# Shaping an antibody interface with glycine cleavage system H protein

The starting design is an antibody Fv modelled against glycine cleavage system H protein, with its heavy chain making most of the interface. Every structure and binding effect described here is predicted by computation, and none is measured in a laboratory.

Target sequence: MTTMYTPDHEWINIEDHEAATVGITLHAQDALGDVVFVDLPEVGRSFKKGEVAGVVESVKAAADIYMPVSGEVVEVNEALRADPSLANSDPLGNGWFFKVHVADMAEFEQLMDGPAYDVLVKNG

Starting design: VH: QVQLVQSGAEVKKPGASVKVSCKGSGYNFNPYRIHWVRQAPGQRLEWIGEIRYARDITKYNQKFKGRVTLTVDISASTAYMELSSLRSEDTAVYYCARVHFSLATGELEVIWGQGTLVTVSS VL: DVVMTQSPLSLPVTPGEPASISCRSSQSLLDSNGNNDLNWYLQKPGQSPQLLIYGASKRASGVPDRFSGSGSGTDFTLKISRVEAEDVGVYYCMQDLEYPYTFGQGTKVEIK

Predicted complex (target, then binder):
């Protein structure tokens, strides 16, 4: 399992021969506050890296979830749709957002690894 | 960079309707949370309502009850405000504003349209 | 409706000097999470409003650190530590706790 990160505080991880899983980091959910709604992408839709794939809404504002890598959405987390607070309570686990078949592995490999992301968060 | 561009000035007679458009430009614009605000000449800002597209929620200032309709055409990245049964006191500049939280910066962003003057006179 | 009352309504300033604007609400603006739902906007001459401060004390994106907000409950203050010529315009406080959202009367800041 390899987990990579974006400057927009999304995480994406891949297990061998499986679709990549996408969510928001502990930093992101802390900055957002209490999540009350998520708008997840349609299964079967393809996105380019950096395209808006979803929306997460806290009490006061909505935030975009950007596609970390180009790919096709193959699954969405229905438990998160039913209970958006999972994004706060378990953002790295049961609070995952959607799964993607990655179209270009080079895009994944160019994302920030854990140490690079830790530097980003510490300096912000 | 996101910008909101509103439709041009309108002159209307009492009893008519006006529909003001508010189009987002720039990559990845999302009109998920749009407010409408007006300002009559020499007066304070007045909130008209908001539309939260993803949640299918629309809230109106009850002062405008039954006369205002807010909509979004997501495919066109455009929000609309329609005000009916116009009267002279509806003469104002009408603004749209998008409220957005940037995960990258952890800061609230509000982007305003340039304003649309609606003049109601006989 | 929540009534927002600003003081002063007119504030002539000299560049380089501090400025302070008061806003009082007719009811507490503390929400159920303990946050103050109070915002400050600047409308420069001939322009659309721009957000300066939200949550009583948080600066919006791109706002210089000479702007600061403070206060809680019903009494709030916007401070400009050193006024610049570009800071002229009308400042509004606005509550977003209860519908309809409401603005203060505005404080016109101008160079004397």
């Amino acid at each position: 399992m390899t987990t990579m990160y974006t400057p927009d505080h999304e995480w994406i991880n891949i297990e061998d021969h499986e679709a990549a899983t996408v969510g928001i980091t502990l930093h992101a959910q802390d900055a957002l506050g209490d999540v009350v709604f998520v708008d997840l992408p349609e299964v079967g839709r393809s996105f380019k890296k950096g395209e808006v794939a979803g929306v997460v809404e806290s009490v006061k504002a909505a935030a975009d979830i950007y596609m970390p890598v180009s790919g096709e959405v193959v699954e969405v987390n229905e438990a998160l749709r039913a209970d958006p607070s999972l994004a706060n309570s378990d953002p790295l686990g049961n609070g995952w957002f959607f799964k993607v078949h990655v179209a270009d592995m080079a895009e994944f490999e160019q994302l920030m690894d854990g140490p690079a992301y830790d530097v980003l968060v510490k300096n912000g | 960079q996101v910008q909101l561009v509103q439709s041009g000035a309108e002159v209307k007679k009492p009893g008519a309707s006006v529909k003001v458009s508010c189009k987002g430009s720039g990559y990845n614009f999302n009109p998920y949370r749009i407010h409408w605000v007006r300002q009559a000449p020499g007066q304070r800002l007045e909130w008209i309502g908001e539309i939260r597209y993803a949640r299918d929620i629309t809230k109106y200032n009850q002062k405008f009850k039954g006369r205002v309709t807010l909509t979004v055409d997501i495919s066109a990245s455009t929000a609309y405000m329609e005000l009916s049964s116009l009267r002279s006191e509806d003469t104002a500049v009408y603004y749209c504003a998008r409220v957005h939280f940037s995960l990258a910066t952890g800061e609230l962003e509000v982007i305003w349209g340039q304003g649309t003057l609606v003049t109601v006179s006989s | 409706d929540v009534v927002m009352t600003q003081s002063p309504l007119s504030l002539p300033v000299t560049p380089g000097e501090p400025a302070s604007i008061s806003c009082r609400s007719s009811q507490s603006l503390l929400d159920s999470n303990g946050n103050n739902d109070l915002n400050w906007y600047l409308q420069k001459p001939g322009q659309s409003p721009q957000l300066l401060i939200y949550g009583a004390s948080k600066r919006a994106s791109g706002v210089p650190d000479r702007f600061s907000g403070s206060g809680s409950g019903t009494d709030f203050t916007l401070k400009i530590s050193r006024v610049e010529a570009e800071d002229v315009g009308v400042y509004y406080c606005m509550q977003d706790l209860e519908y309809p959202y409401t603005f203060g009367q505005g404080t016109k800041v101008e160079i004397k």

Residues are numbered sequentially along each chain, not by an antibody scheme. Heavy CDR-H1 and CDR-H2 lie against target strands bearing Phe37, Val55 and Glu57. CDR-H3 hydrogen-bonds to the backbone of target Ala62 and reaches a helix carrying Ala28, Ala31 and Leu32, while the light chain meets target Lys60 in a loop. Each step makes one edit to the working design, the best so far, and is compared with it.

## CDR-H1 and the target strands

The first step, heavy R33I, greatly increases predicted affinity. Arginine forms a salt bridge with target Glu57, rests against Lys60 and hydrogen-bonds to its backbone. Isoleucine instead packs against target Glu57, Ala61 and Ala62. Nearby, heavy Arg52 gains a hydrogen bond to the target Val59 backbone, heavy Val99 meets target Ala61 and light Asp96 settles against target Lys60, though heavy Leu103 leaves target Leu32. Since heavy Arg52 and Arg55 already pair with Glu57, a compact hydrophobic residue probably offers more here than another positive charge. R33I enters the working design.

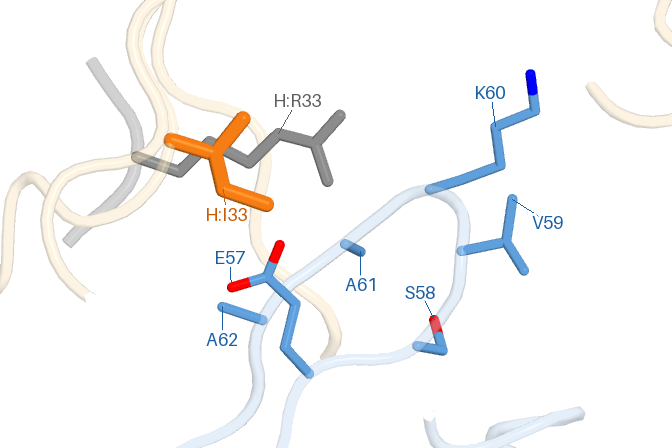
Heavy R33I, with the old side chain gray, the new one orange and target Glu57 through Ala62 blue. Only one of the repeated predictions is pictured each time, with dashes for its possible hydrogen bonds; only those that persist from model to model count as bonds in the text.

Next door, heavy Y32R leaves predicted affinity about the same. Arginine keeps tyrosine's contact with target Val55, adds Ala62 and forms a salt bridge with Asp64. Meanwhile heavy Asn30 loses the hydrogen bond it makes to Asp64 in the working design, so gains and losses may cancel. Tyrosine stays.

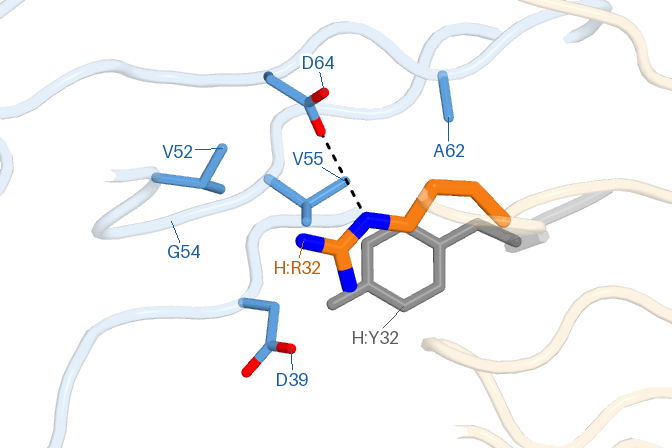
Heavy Y32R beside target Val55, Ala62 and Asp64.

## The light chain and the target loops

Light D37E, in CDR-L1, makes no appreciable difference to predicted binding. Glutamate preserves aspartate's salt bridge with target Lys60 and adds packing against it. Either length of acid seems able to serve the lysine, and aspartate is retained.

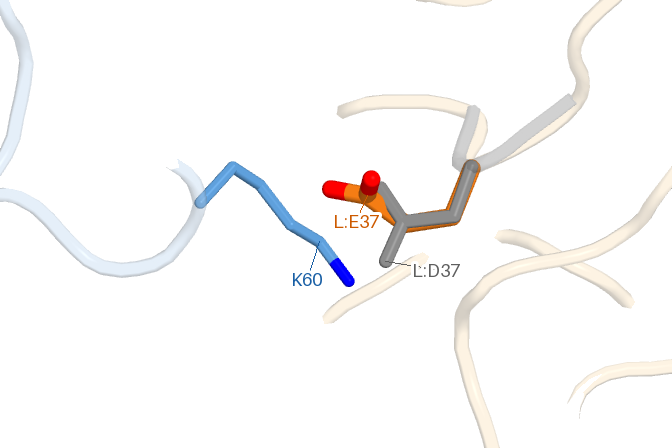
Light D37E next to target Lys60.

In CDR-L3, predicted affinity holds steady with light L97Y. Leucine only grazes target Lys60, and the larger aromatic ring does no more, so the edit is set aside.

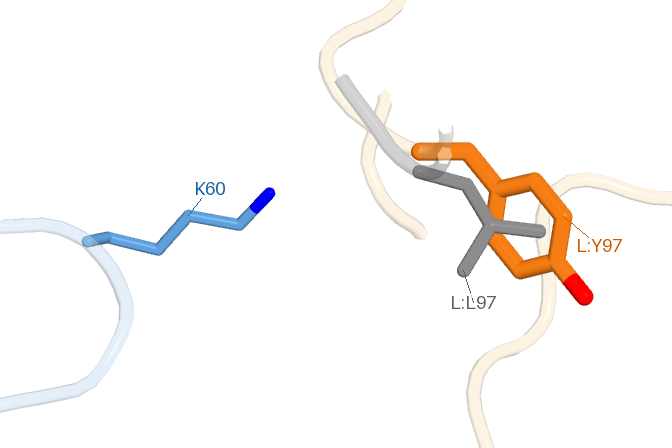
Light L97Y with target Lys60.

Removing that side chain with light L97G is also predicted to be neutral. Glycine remains at the fringe of target Lys60, and the bond from heavy Asn30 to target Asp64 drops out. Size appears to matter little at this position, which keeps its leucine.

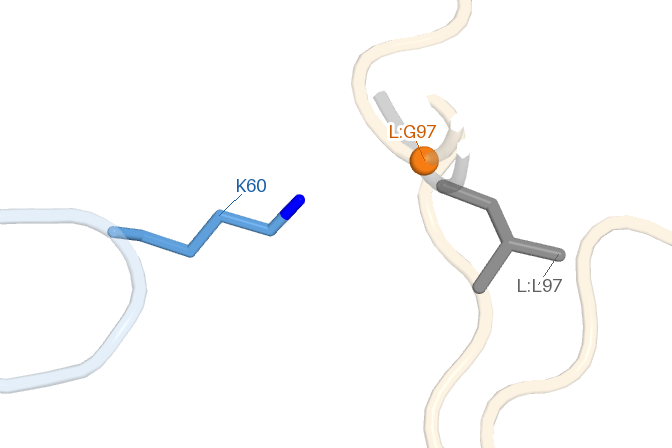
Light L97G with target Lys60.

Light D37R is predicted to impair binding severely. The salt bridge to target Lys60 gives way to a positive charge beside the lysine. Light Asp96 also loses its backbone hydrogen bond and packing with Lys60, and heavy Asn30 its bond to target Asp64, although heavy Arg55 gains target Val36. Given that glutamate is tolerated here, charge repulsion is the likely cause. The edit is rejected.

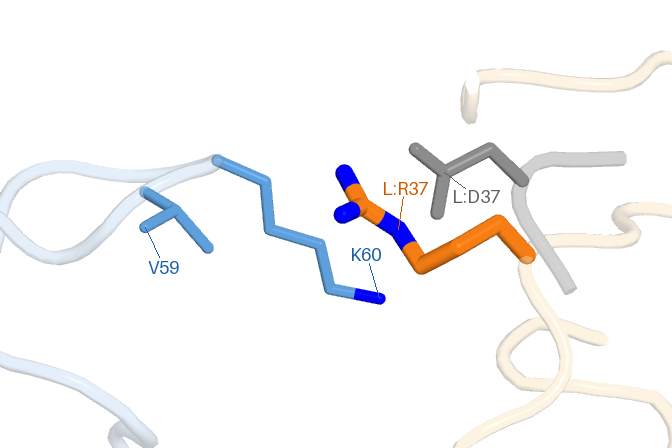
Light D37R near target Val59 and Lys60.

With light N33D, also in CDR-L1, predicted affinity scarcely moves. Asparagine hydrogen-bonds to target Asp34, whereas aspartate sets a like charge beside it. Heavy His100 gains packing against target Ala62, and heavy Asn30 lets go of Asp64. The contacts do not explain why the neighboring acids cost so little. Asparagine remains.

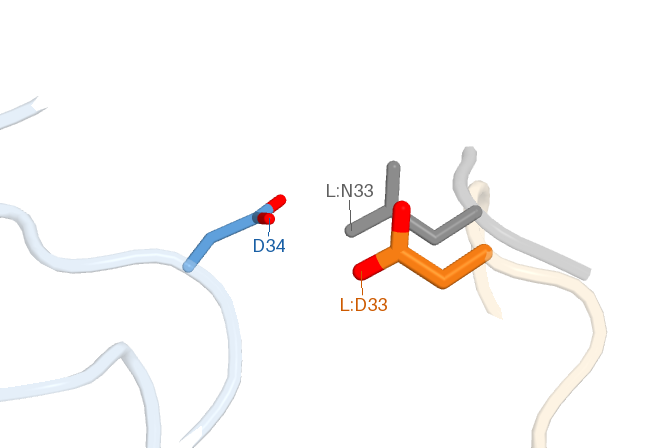
Light N33D beside target Asp34.

## CDR-H3 and the surrounding loops

Heavy N28S, in CDR-H1, has little effect on predicted binding. Asparagine lies against target Val52, while the shorter serine only brushes Asp64. The Val52 contact therefore seems to contribute little, and the working design is unchanged.

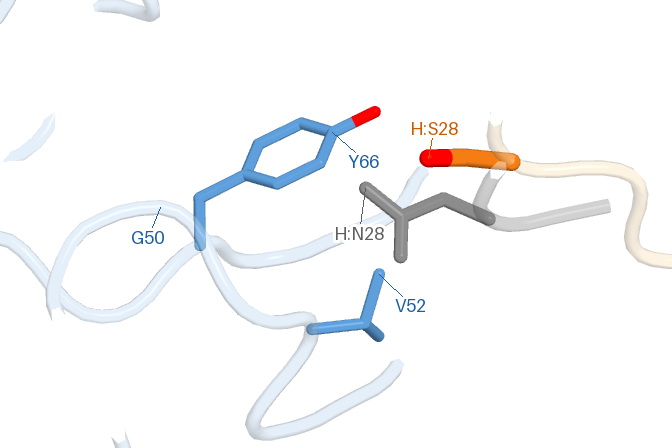
Heavy N28S with target Gly50, Val52 and Tyr66.

Predicted affinity decreases with heavy F101Y in CDR-H3. Phenylalanine sits between target Ala31 and Leu32 on the helix and Ala63 on a strand. Tyrosine keeps the helix contacts and the backbone hydrogen bond with target Ala62 but loses Ala63, while heavy Leu103 regains target Leu32. The added hydroxyl probably suits this nonpolar site poorly, so phenylalanine is kept.

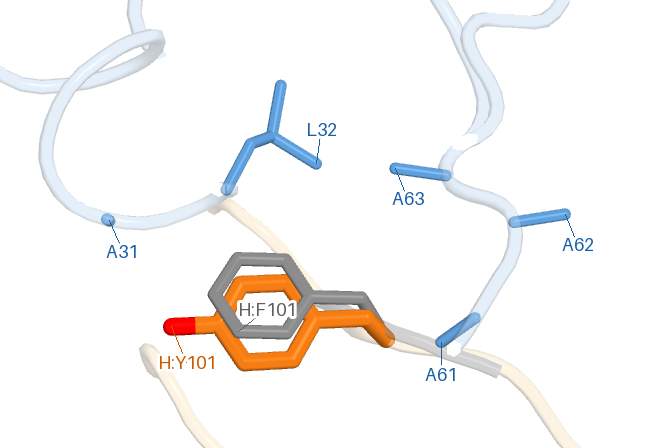
Heavy F101Y among target Ala31, Leu32, Ala62 and Ala63.

Back in CDR-H1, heavy Y32K leaves predicted affinity level. Lysine exchanges tyrosine's contact with target Val55 for Ala62, Ala63 and a salt bridge to Asp64, which again loses its bond with heavy Asn30. As with arginine, a new ion pair brings no evident net benefit, perhaps because charged groups must shed water to meet. The edit is not adopted.

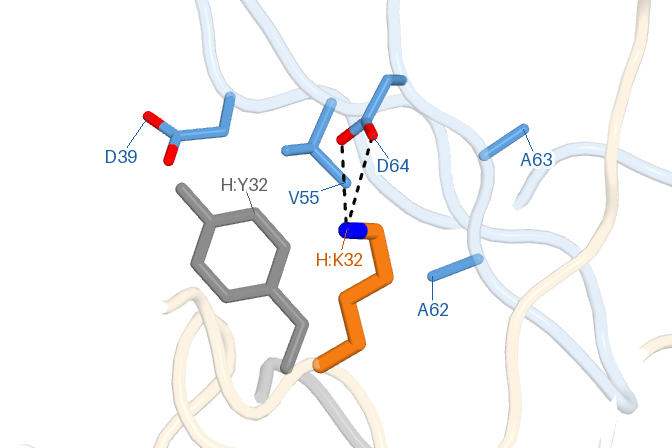
Heavy Y32K beside target Val55, Ala62, Ala63 and Asp64.

Heavy L103N, in CDR-H3, brings a large decrease in predicted affinity. Leucine packs against target Ala63, but asparagine contacts Asp8 instead, and heavy Ala104 loses its own contact with that residue. The two side chains are similar in size, which suggests that the loop depends on leucine's hydrophobic character to sit well. Leucine stays.

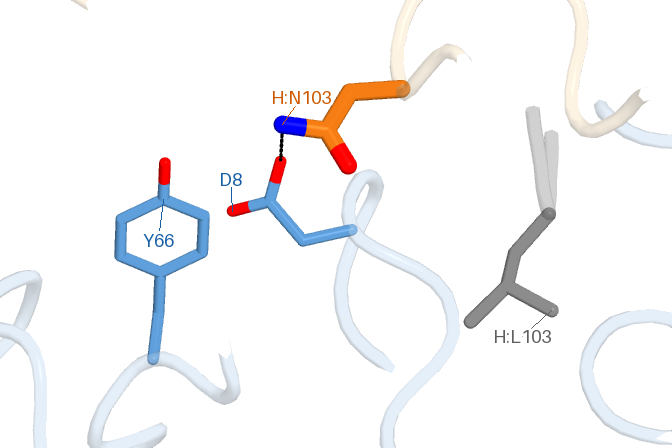
Heavy L103N near target Asp8 and Tyr66, with the old binder superimposed on the new pose.

Predicted binding is essentially unaffected by light S32D in CDR-L1. Neither serine nor aspartate makes lasting contact with the target, so the added charge apparently has no partner. The bond from heavy Asn30 to target Asp64 disappears here too, without evident cost. Serine is retained.

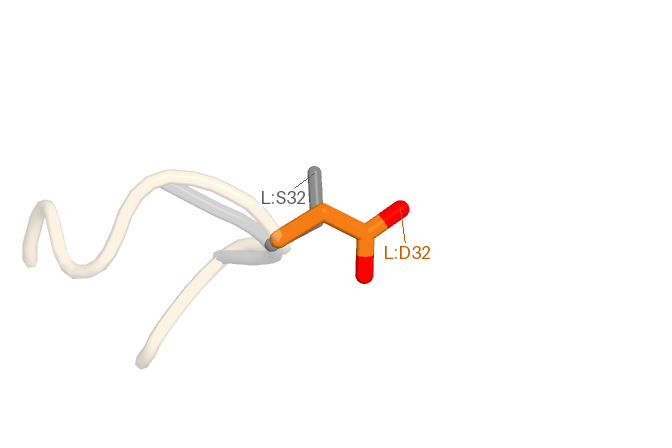
Light S32D, with no target residue near enough to be drawn.

Light D96Y, in CDR-L3, is predicted to impair binding. Aspartate holds target Lys60 through a salt bridge, packing and a backbone hydrogen bond, whereas tyrosine has no stable contact with the target. Lys60 seems to favor an acid here as well as at light position 37, and the edit is dropped.

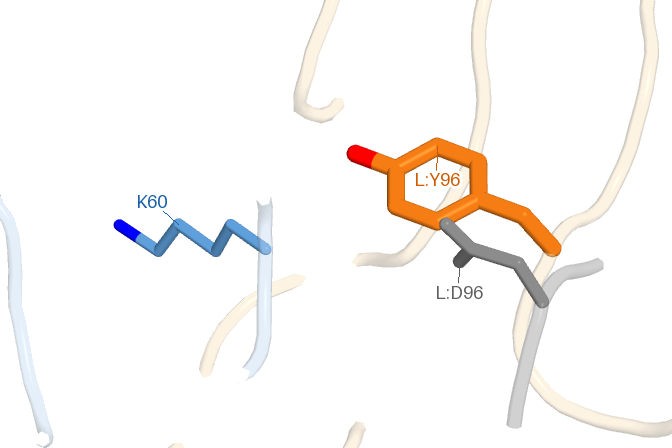
Light D96Y with target Lys60.

## The strand surface around target Phe37 and Val55

In CDR-H2, heavy R55L decreases predicted affinity. Leucine still lies against target Phe37 and Glu57 but cannot make arginine's salt bridge to the latter. Heavy Arg52 gains a hydrogen bond to the target Ser58 backbone, yet heavy His100 loses its bond to target Ala62 and light Asp96 its packing against target Lys60. The missing charge plausibly matters, along with these shifts. Arginine remains.

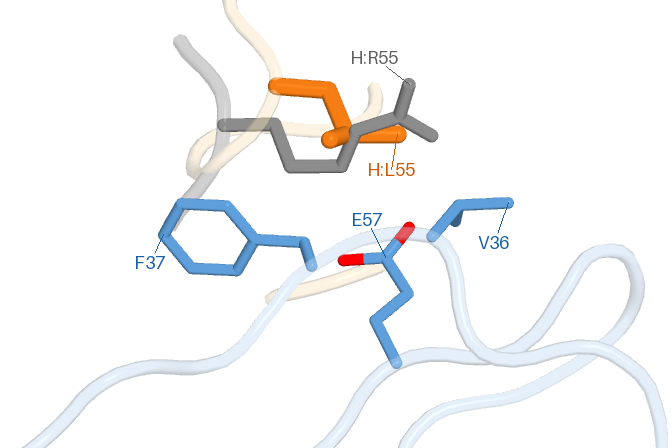
Heavy R55L beside target Val36, Phe37 and Glu57.

Heavy Y32F produces no real change in predicted affinity. Phenylalanine rests on target Val55 just as tyrosine does, suggesting that the hydroxyl is dispensable. The working design keeps tyrosine.

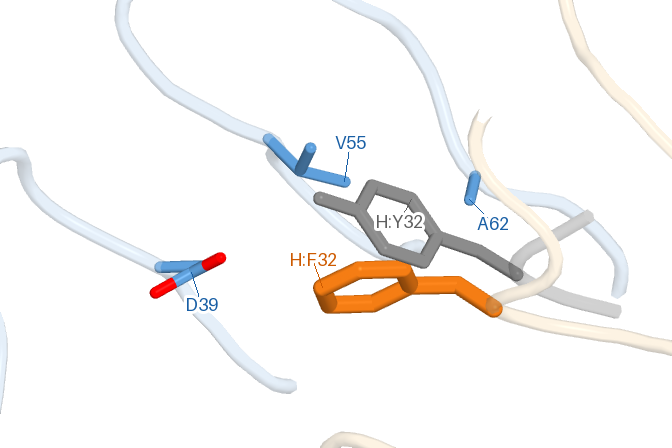
Heavy Y32F with target Asp39, Val55 and Ala62.

Heavy A54L, in CDR-H2, is predicted to improve binding. Alanine reaches only target Phe37, while leucine spans Phe37, Asp39 and Val55. Heavy Arg55 also picks up target Val36, and heavy Asn30 loses its bond to Asp64. The larger hydrophobic side chain probably helps by covering strand surface that a methyl group leaves open. A54L joins the working design.

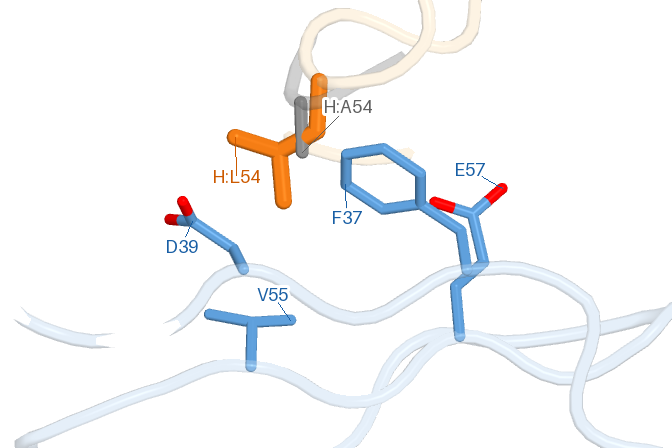
Heavy A54L with target Phe37, Asp39, Val55 and Glu57.

## CDR-H3 and the target helix

Predicted affinity increases with heavy G106L. Glycine hardly reaches target Ala31, but leucine packs against His27, Ala28 and Ala31 on the helix and His9 on a strand. Heavy Leu103 takes over the contact with target Asp8 from heavy Ala104, and heavy Asn28 regains target Val52. The benefit likely comes from filling space beside the helix where there was no side chain. The edit is carried forward.

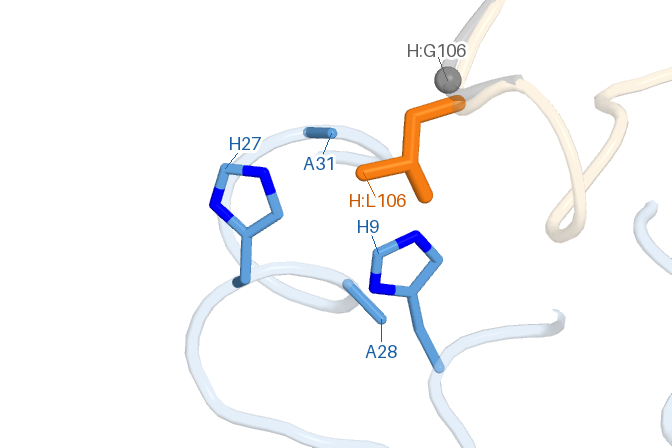
Heavy G106L among target His9, His27, Ala28 and Ala31.

## The whole interface

The best design in the series carries heavy R33I/A54L/G106L with the light chain unchanged. Its predicted affinity is far higher than that of the start, and its interface is modelled with confidence.

Final design: VH: QVQLVQSGAEVKKPGASVKVSCKGSGYNFNPYIIHWVRQAPGQRLEWIGEIRYLRDITKYNQKFKGRVTLTVDISASTAYMELSSLRSEDTAVYYCARVHFSLATLELEVIWGQGTLVTVSS VL: DVVMTQSPLSLPVTPGEPASISCRSSQSLLDSNGNNDLNWYLQKPGQSPQLLIYGASKRASGVPDRFSGSGSGTDFTLKISRVEAEDVGVYYCMQDLEYPYTFGQGTKVEIK

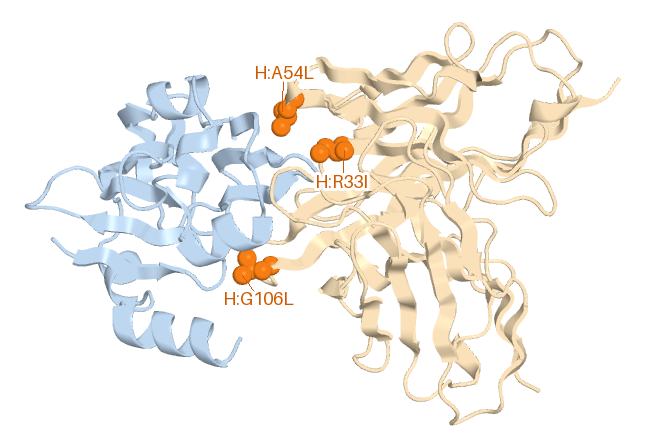
The final complex, with the target pale blue, the binder pale orange and the side chains that differ from the start as orange spheres.

Against this target, the predictions favor hydrophobic packing combined with selected charge pairs. On the heavy chain, they favor aliphatic side chains: Ile33 against target Ala61 and Ala62, Leu54 across target Phe37 and Val55, and Leu106 against the helix. Heavy Phe101 and Leu103 supply nonpolar contact around target Ala63, and the more polar replacements tried there are predicted to impair binding.

The favored charges are light Asp96 and an acid at light position 37 for target Lys60, and heavy Arg55 for target Glu57. Heavy Arg52 also pairs with Glu57, though no step tests it. The predictions argue against removing the tested charges, returning arginine to heavy position 33 or placing a positive charge beside Lys60. Heavy positions 28 and 32 and light positions 32, 33 and 97 tolerate the edits tried but offer no predicted gain, even where a new salt bridge forms.